Engineer: The target is cytochrome c6 from Chlorolobion braunii: EADLALGKAVFDGNCAACHAGGGNNVIPDHTLQKAAIEQFLDGGFNIEAIVYQIENGKGAMPAWDGRLDEDEIAGVAAYVYDQAAGNKW

The starting minibinder is: SVAEYYRGAELEKYSLEELKEAAEEIAEAFGKGLISEKEKDELIYKVFSYFLKRAVKEGMSPHEASEKIIDLYKEMVRVAIRAQ

A model of the two together, with the target as the first chain:
């Protein structure tokens, strides 16, 4: 379904500016660890909520809709989900 | 090493231009294999944290500062590839 290899490439080329290693250099507590996503993401730890925030942005996080296509957003959302769910960060 | 230098640096005192130069030097070191990916991730986190703080202090919105960090990061990727 989602392309994790594409998602990793998108993450490494774009998201890692702020989220390198699964962290967050803008709001340090709002990491990409599963527990942090569950606590701070509107909608909690689920793929649709992750997609929504990537598409629309939030606060200092820019909206990526229009910069990344639908497959890229789905891929990077799945990559973040997989990394967090597997405690791979 | 670049990693040791920037771990000890007083980054909170750096100008935006100095922070940009630090990012480029870190990217070059990573591309040359002189620092690990983990060291690069740690250093990027610090440098961009202070870049954001400095930019906001100078009147940039957090959103605009994040956009500039993304632009700088893309330049770092190009520097790292060129240095390989």
């Amino acid at each position: 379904e989602a392309d994790l290899a594409l998602g990793k490439a998108v993450f490494d080329g774009n998201c890692a500016a702020c989220h390198a290693g699964g962290g967050n250099n803008v709001i340090p507590d709002h990491t990409l660890q599963k527990a942090a996503i569950e606590q701070f993401l509107d909608g909690g730890f689920n793929i649709e909520a992750i997609v929504y925030q990537i598409e629309n942005g939030k606060g200092a996080m820019p909206a990526w809709d229009g910069r990344l296509d639908e497959d890229e957003i789905a891929g990077v959302a799945a990559y973040v989900y997989d990394q967090a769910a597997g405690n791979k960060w | 090493s670049v990693a040791e230098y920037y771990r000890g640096a007083e980054l909170e005192k750096y100008s935006l231009e100095e922070l940009k130069e630090a990012a480029e030097e870190i990217a070059e070191a990573f591309g040359k294999g002189l620092i690990s990916e983990k060291e690069k991730d740690e250093l990027i986190y610090k440098v961009f944290s202070y870049f954001l703080k400095r930019a906001v202090k100078e009147g940039m919105s957090p959103h605009e500062a994040s956009e500039k960090i993304i632009d700088l990061y893309k330049e770092m990727v190009r520097v790292a590839i060129r240095a390989q």

Analyst: All structures and outcomes here are computed predictions, not laboratory measurements.

Engineer: How does predicted affinity change with E24K/Y45M?

Analyst: It holds about steady, so the starting design remains our template. Binder position 24, on helix 2, makes no lasting target contact either way. On helix 3, Tyr45 lies against target Asn24 and Asn25 and hydrogen-bonds to the Asn24 backbone. Methionine loses that bond but also reaches target Cys18, Ala20 and Gly23, which may compensate.

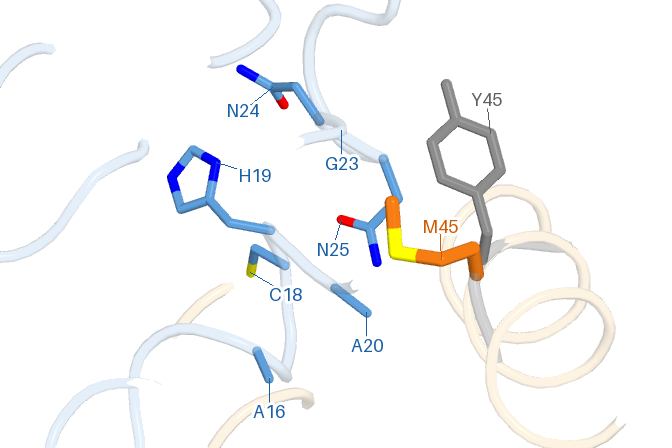
Y45M near target Ala20, Asn24 and Asn25, with the old side chain gray, the new one orange and target residues blue. Here and below, any dashes link polar atoms that lie close in one sampled model; a bond that most other predictions lack is treated as absent in the text.

Engineer: How would S66L/I69V change the interaction with the target?

Analyst: It would be expected to weaken it. On the template's helix 4, Ser66 hydrogen-bonds to the backbone of target Ala60, and Ile69 rests on target Ala17. Leucine removes the hydroxyl and valine shortens a nonpolar side chain. Either could matter, but this design has no reliable predicted placement.

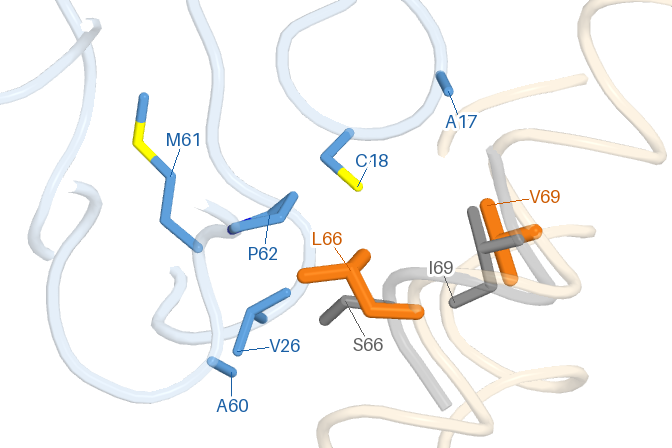
S66L/I69V near target Ala17, Cys18 and Ala60.

Engineer: Is Y45Q/H63R/Y73N a stronger binder than the template, or a weaker one?

Analyst: A far stronger one in the prediction, and it becomes the template. Gln45 hydrogen-bonds to target Asn25, where tyrosine bonded to the Asn24 backbone. Arg63 keeps histidine's contact with target Pro62 and adds Ala60. Asn73 covers less surface than tyrosine but bonds to the backbone of target Gly13 as well as Asp12, which may suit a short amide. Binder Glu37 also gains a salt bridge to target Lys8. No single mutation can take the credit.

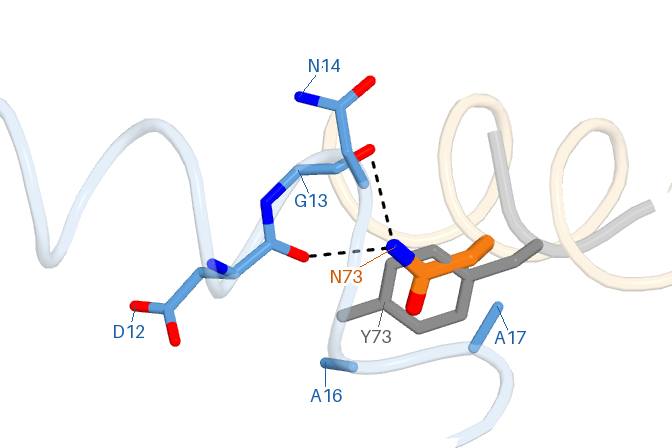
Y73N beside target Asp12, Gly13 and Ala17.

Engineer: Is binding impaired by Q45N?

Analyst: No, predicted binding is preserved, and the template stays. One carbon shorter, Asn45 loses the hydrogen bond to target Asn25 and only grazes that loop. Binder Lys74 also loses its bond to target Asn14, so neither bond appears essential here.

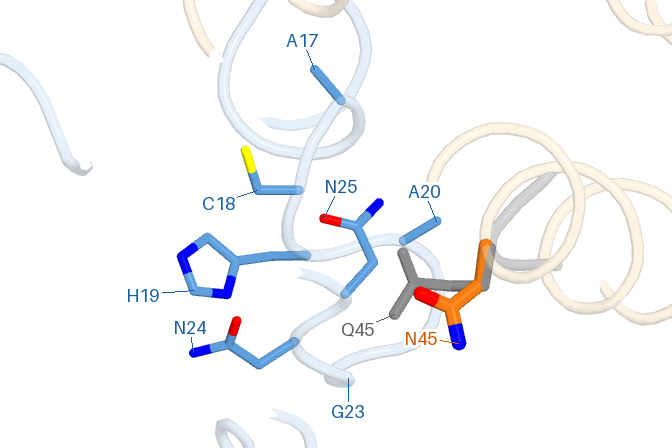
Q45N beside target Ala20, Asn24 and Asn25.

Engineer: Will the target be bound less tightly after Q45H/P62Y/N73Q?

Analyst: Yes, far less tightly, according to the prediction. The template's Gln45 and Asn73 both make hydrogen bonds, while its Pro62 just brushes target Ala60. A longer amide at 73 might miss the target backbone, or either new ring might fit poorly. The complex is too uncertain to tell.

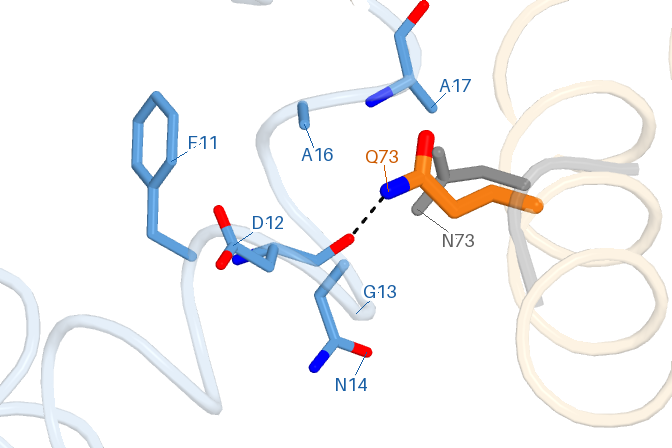
N73Q near target Asp12, Gly13 and Ala17.

Engineer: S66N/E67Q: keep or toss, binding-wise?

Analyst: Toss; predicted binding worsens sharply, with no dependable binding geometry. The template's Ser66 lightly touches target Cys18, Val26 and Ala60, and its Glu67 forms a salt bridge with target Arg67. Losing that charge while enlarging the polar group at 66 could hurt at both places.

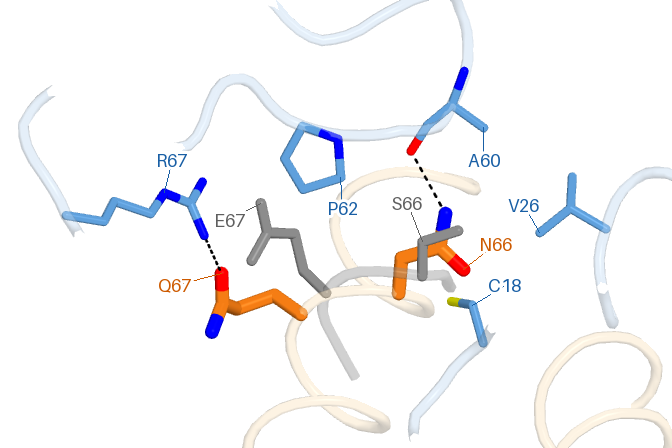
S66N/E67Q near target Cys18, Ala60 and Arg67.

Engineer: Describe the change in predicted affinity resulting from P62M.

Analyst: Predicted affinity rises greatly, and Met62 joins the template. The binder's proline, on helix 4, hardly reaches target Ala60, whereas methionine lies against both Ala60 and Val26. This mutation comes alone, so the gain belongs to it, probably because a long, flexible side chain covers nonpolar surface that proline cannot reach.

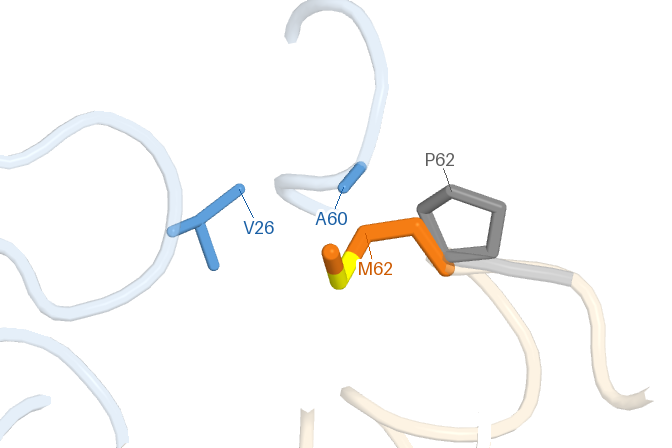
P62M beside target Val26 and Ala60.

Engineer: What would S49T do to the interaction?

Analyst: It likely wouldn't change it, going by the prediction, so Ser49 stays. Both serine and threonine only skim target Asn25 from helix 3. Binder Gln45 picks up a bond to the backbone of target Cys18 and contact with Ala20, without evident benefit.

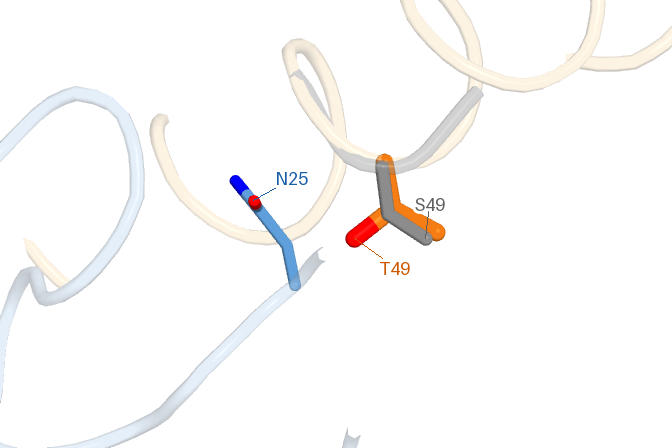
S49T beside target Asn25.

Engineer: Which better describes I44M/I69F: stronger than the template, or weaker?

Analyst: Much weaker, as modelled. The template's Ile44 grazes target Ala16, while its Ile69 sits against target Ala17 and Cys18. A phenyl ring may be too bulky for that spot, but the new placement is unreliable and the two mutations cannot be separated.

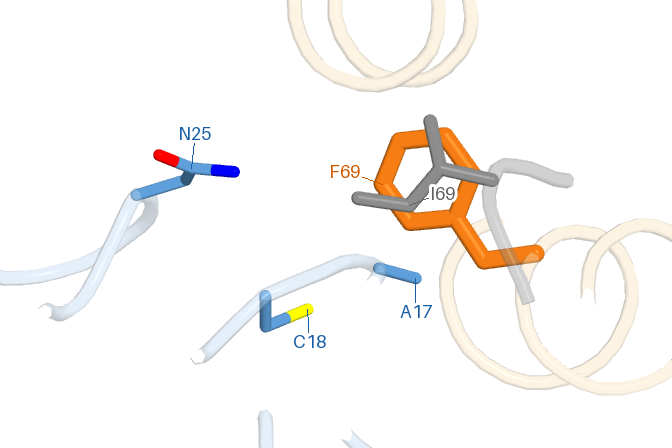
I69F near target Ala17, Cys18 and Asn25.

Engineer: Does L34E/D41E/I70F impair binding?

Analyst: Yes, predicted binding is severely impaired, and no trustworthy arrangement emerges. In the template, loop residue Leu34 has no consistent target contact, Asp41 meets target Ala20 and Gly21, and Ile70 lies on target Pro62 and Trp64. Larger side chains at 41 or 70 may disrupt those fits.

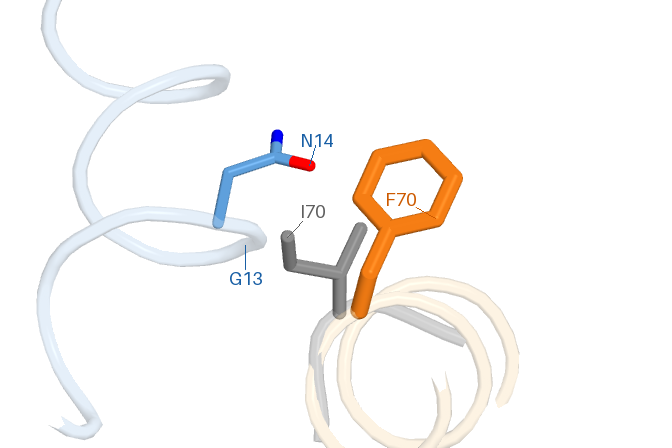
I70F with target Gly13 and Asn14, the old binder superimposed on the new pose.

Engineer: Will the target be held less tightly after V77Y?

Analyst: No, about equally tightly in the prediction, and the template keeps Val77. Valine scarcely reaches target Asp12 and Gly13, while tyrosine settles against both. There seems to be room for a ring here, but the added contact brings no clear advantage.

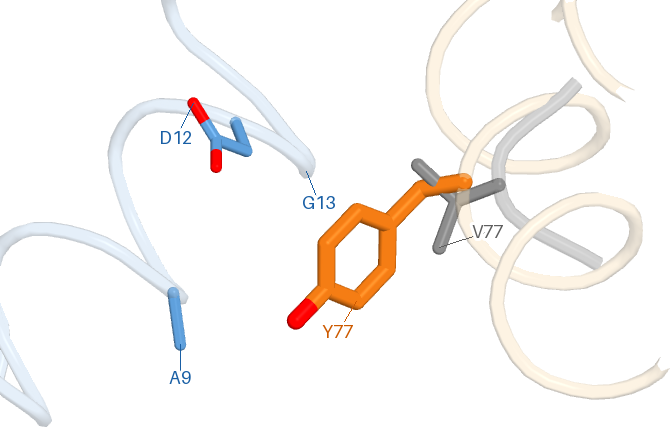
V77Y beside target Ala9, Asp12 and Gly13.

Engineer: Keep or toss Q45Y/S49A/E67Q?

Analyst: Either; predicted binding is essentially unaffected, so the template stands. Tyr45 extends glutamine's contact with target Asn25 to Gly23 and Asn24, bonding to the Asn24 backbone. Ala49, like serine, only brushes target Asn25. Gln67 replaces the salt bridge to target Arg67 with a hydrogen bond. Gains and losses may be cancelling.

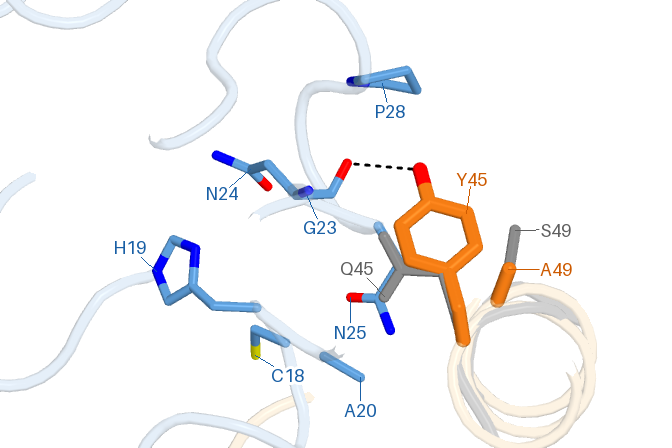
Q45Y/S49A near target Gly23, Asn24 and Asn25.

Engineer: What happens to predicted affinity with E67Q alone?

Analyst: It falls. Binder Gln67 again hydrogen-bonds to target Arg67, but a neutral amide lacks glutamate's charge attraction, which probably explains the loss. That suggests Q45Y/S49A offsets the cost in the previous design.

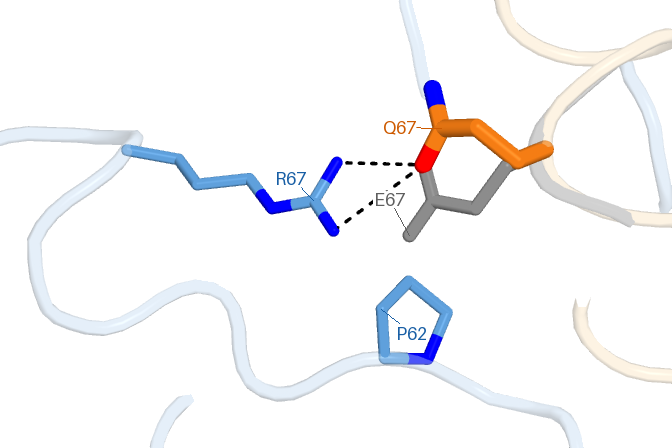
E67Q beside target Pro62 and Arg67.

Engineer: How would I70W/N73T change the interaction?

Analyst: It would weaken it greatly, by this prediction, which leaves the binder's position uncertain. Tryptophan may be too large for Ile70's place on target Pro62 and Trp64. Threonine may be unable to reproduce Asn73's bonds to the backbone of target Asp12 and Gly13.

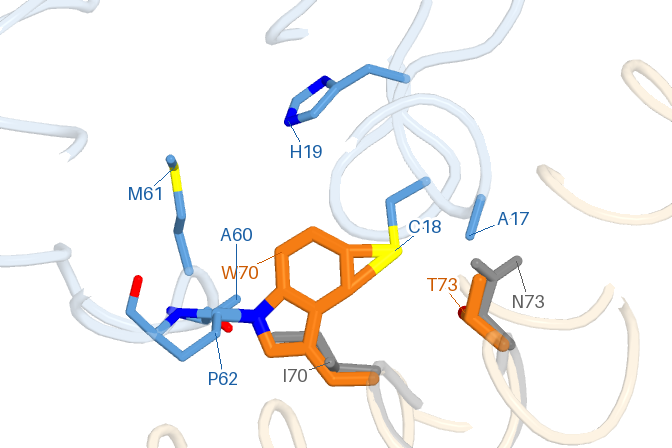
I70W/N73T with target Ala17, Cys18 and Pro62, the old binder superimposed on the new pose.

Engineer: Is E37R/N73R a stronger or a weaker binder than the template?

Analyst: A far weaker one is predicted, with no settled placement. Reversing the charge at binder position 37 removes the partner of target Lys8, although it could ease repulsion from target Asp12. Arginine at 73 is also much longer than the asparagine that bonds to the target backbone. Either mutation could be responsible.

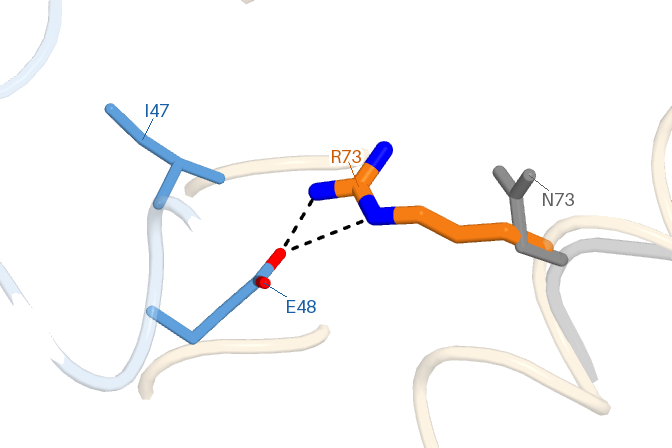
N73R with target Ile47 and Glu48, the old binder superimposed on the new pose.

Engineer: Is binding impaired by Q45I/S49Q?

Analyst: Yes, though the predicted loss is slight. Where Gln45 rests on target Asn25, Ile45 also touches His19, Ala20, Gly23 and Asn24. Binder Gln49 meets target Asn25 more fully than serine does. These broader contacts don't explain the decline.

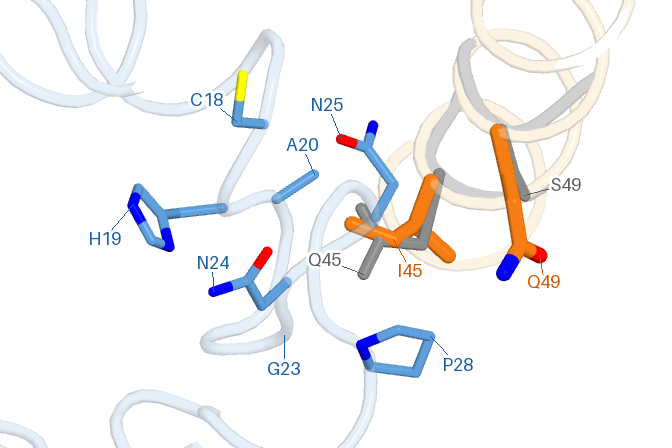
Q45I/S49Q near target His19, Ala20 and Asn25.

Engineer: Will the target be bound less tightly after F48W/I69W/N73H?

Analyst: Yes, much less tightly, as computed. Trp48 leaves phenylalanine's partner, target Ala17, for Asn25 and Val26. Trp69 keeps target Ala17 but loses Cys18. Both tryptophans make backbone hydrogen bonds, yet His73 loses those to target Asp12 and Gly13, and binder Glu37 loses its salt bridge. Three larger side chains around one alanine may force the interface to shift.

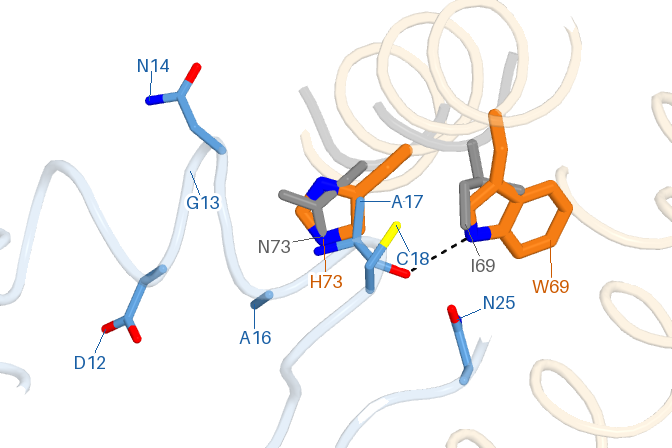
I69W/N73H near target Gly13, Ala17 and Cys18.

Engineer: L52S: keep or toss?

Analyst: Toss; predicted binding becomes far worse. From helix 3, Leu52 covers target Asn25 and Val26, whereas serine only grazes Asn25. Together with P62M, this suggests that nonpolar coverage of target Val26 is particularly valuable. New contacts from binder Ile44 and Gln45 to target Ala20 don't make up the loss.

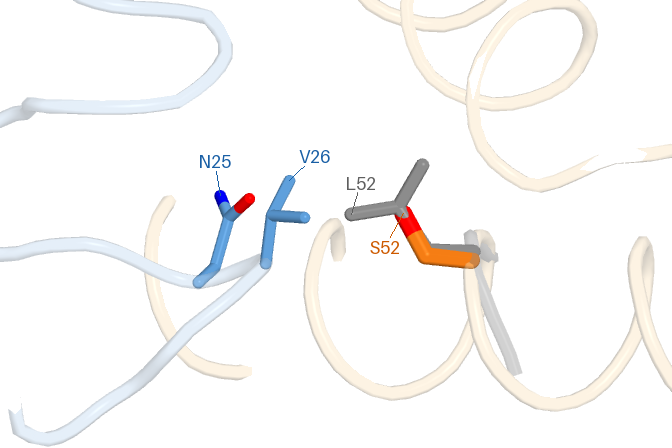
L52S beside target Asn25 and Val26.

Engineer: Describe the change in predicted affinity with S66V/I69L.

Analyst: Predicted affinity rises, and both mutations enter the template. Ser66 only brushes target Val26 and Ala60, while Val66 sits against target Cys18. Leu69 gives up isoleucine's contact with that cysteine but stays on target Ala17, and binder Gln45 gains a bond to the Cys18 backbone. The pair may share this surface more comfortably, though neither mutation appears alone.

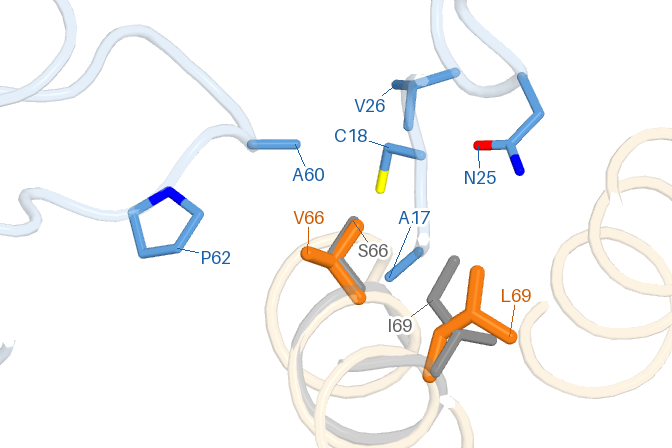
S66V/I69L near target Ala17, Cys18 and Val26.

Engineer: Which design is best overall?

Analyst: The one carrying Y45Q/P62M/H63R/S66V/I69L/Y73N, which has a confidently modelled interface and is predicted to bind far better than the start: SVAEYYRGAELEKYSLEELKEAAEEIAEAFGKGLISEKEKDELIQKVFSYFLKRAVKEGMSMREAVEKLIDLNKEMVRVAIRAQ

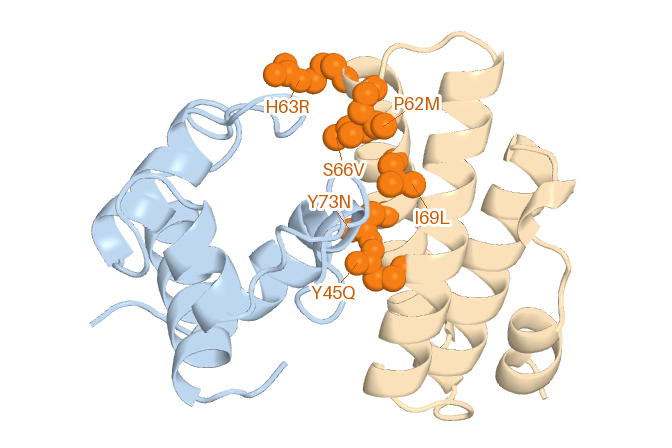
The final complex, with the target pale blue, the binder pale orange and side chains that differ from the start as orange spheres.

Engineer: What does this target want from a binder?

Analyst: The predictions favor a nonpolar center on binder helices 3 and 4. The clearest evidence is for Leu52 and Met62, both covering target Val26. Beside them, Phe48 and Leu69 meet target Ala17, Val66 meets target Cys18, and Ile70 lies on target Pro62 and Trp64.

Around that center, they favor a negative charge at binder position 67, facing target Arg67. Gln45, Arg63 and Asn73 help as a group, and all hydrogen-bond to the target backbone in the final design. Binder Glu37 pairs with target Lys8, though its contribution is never isolated. Binder positions 45, 49 and 77 tolerate some variety.

The predictions argue against shrinking Leu52 to serine or neutralizing Glu67. Designs that put aromatic rings at 69 or 70, or replace Asn73, all fare far worse, although each carries other mutations too. Close fit appears to count for more than simply touching more of the target.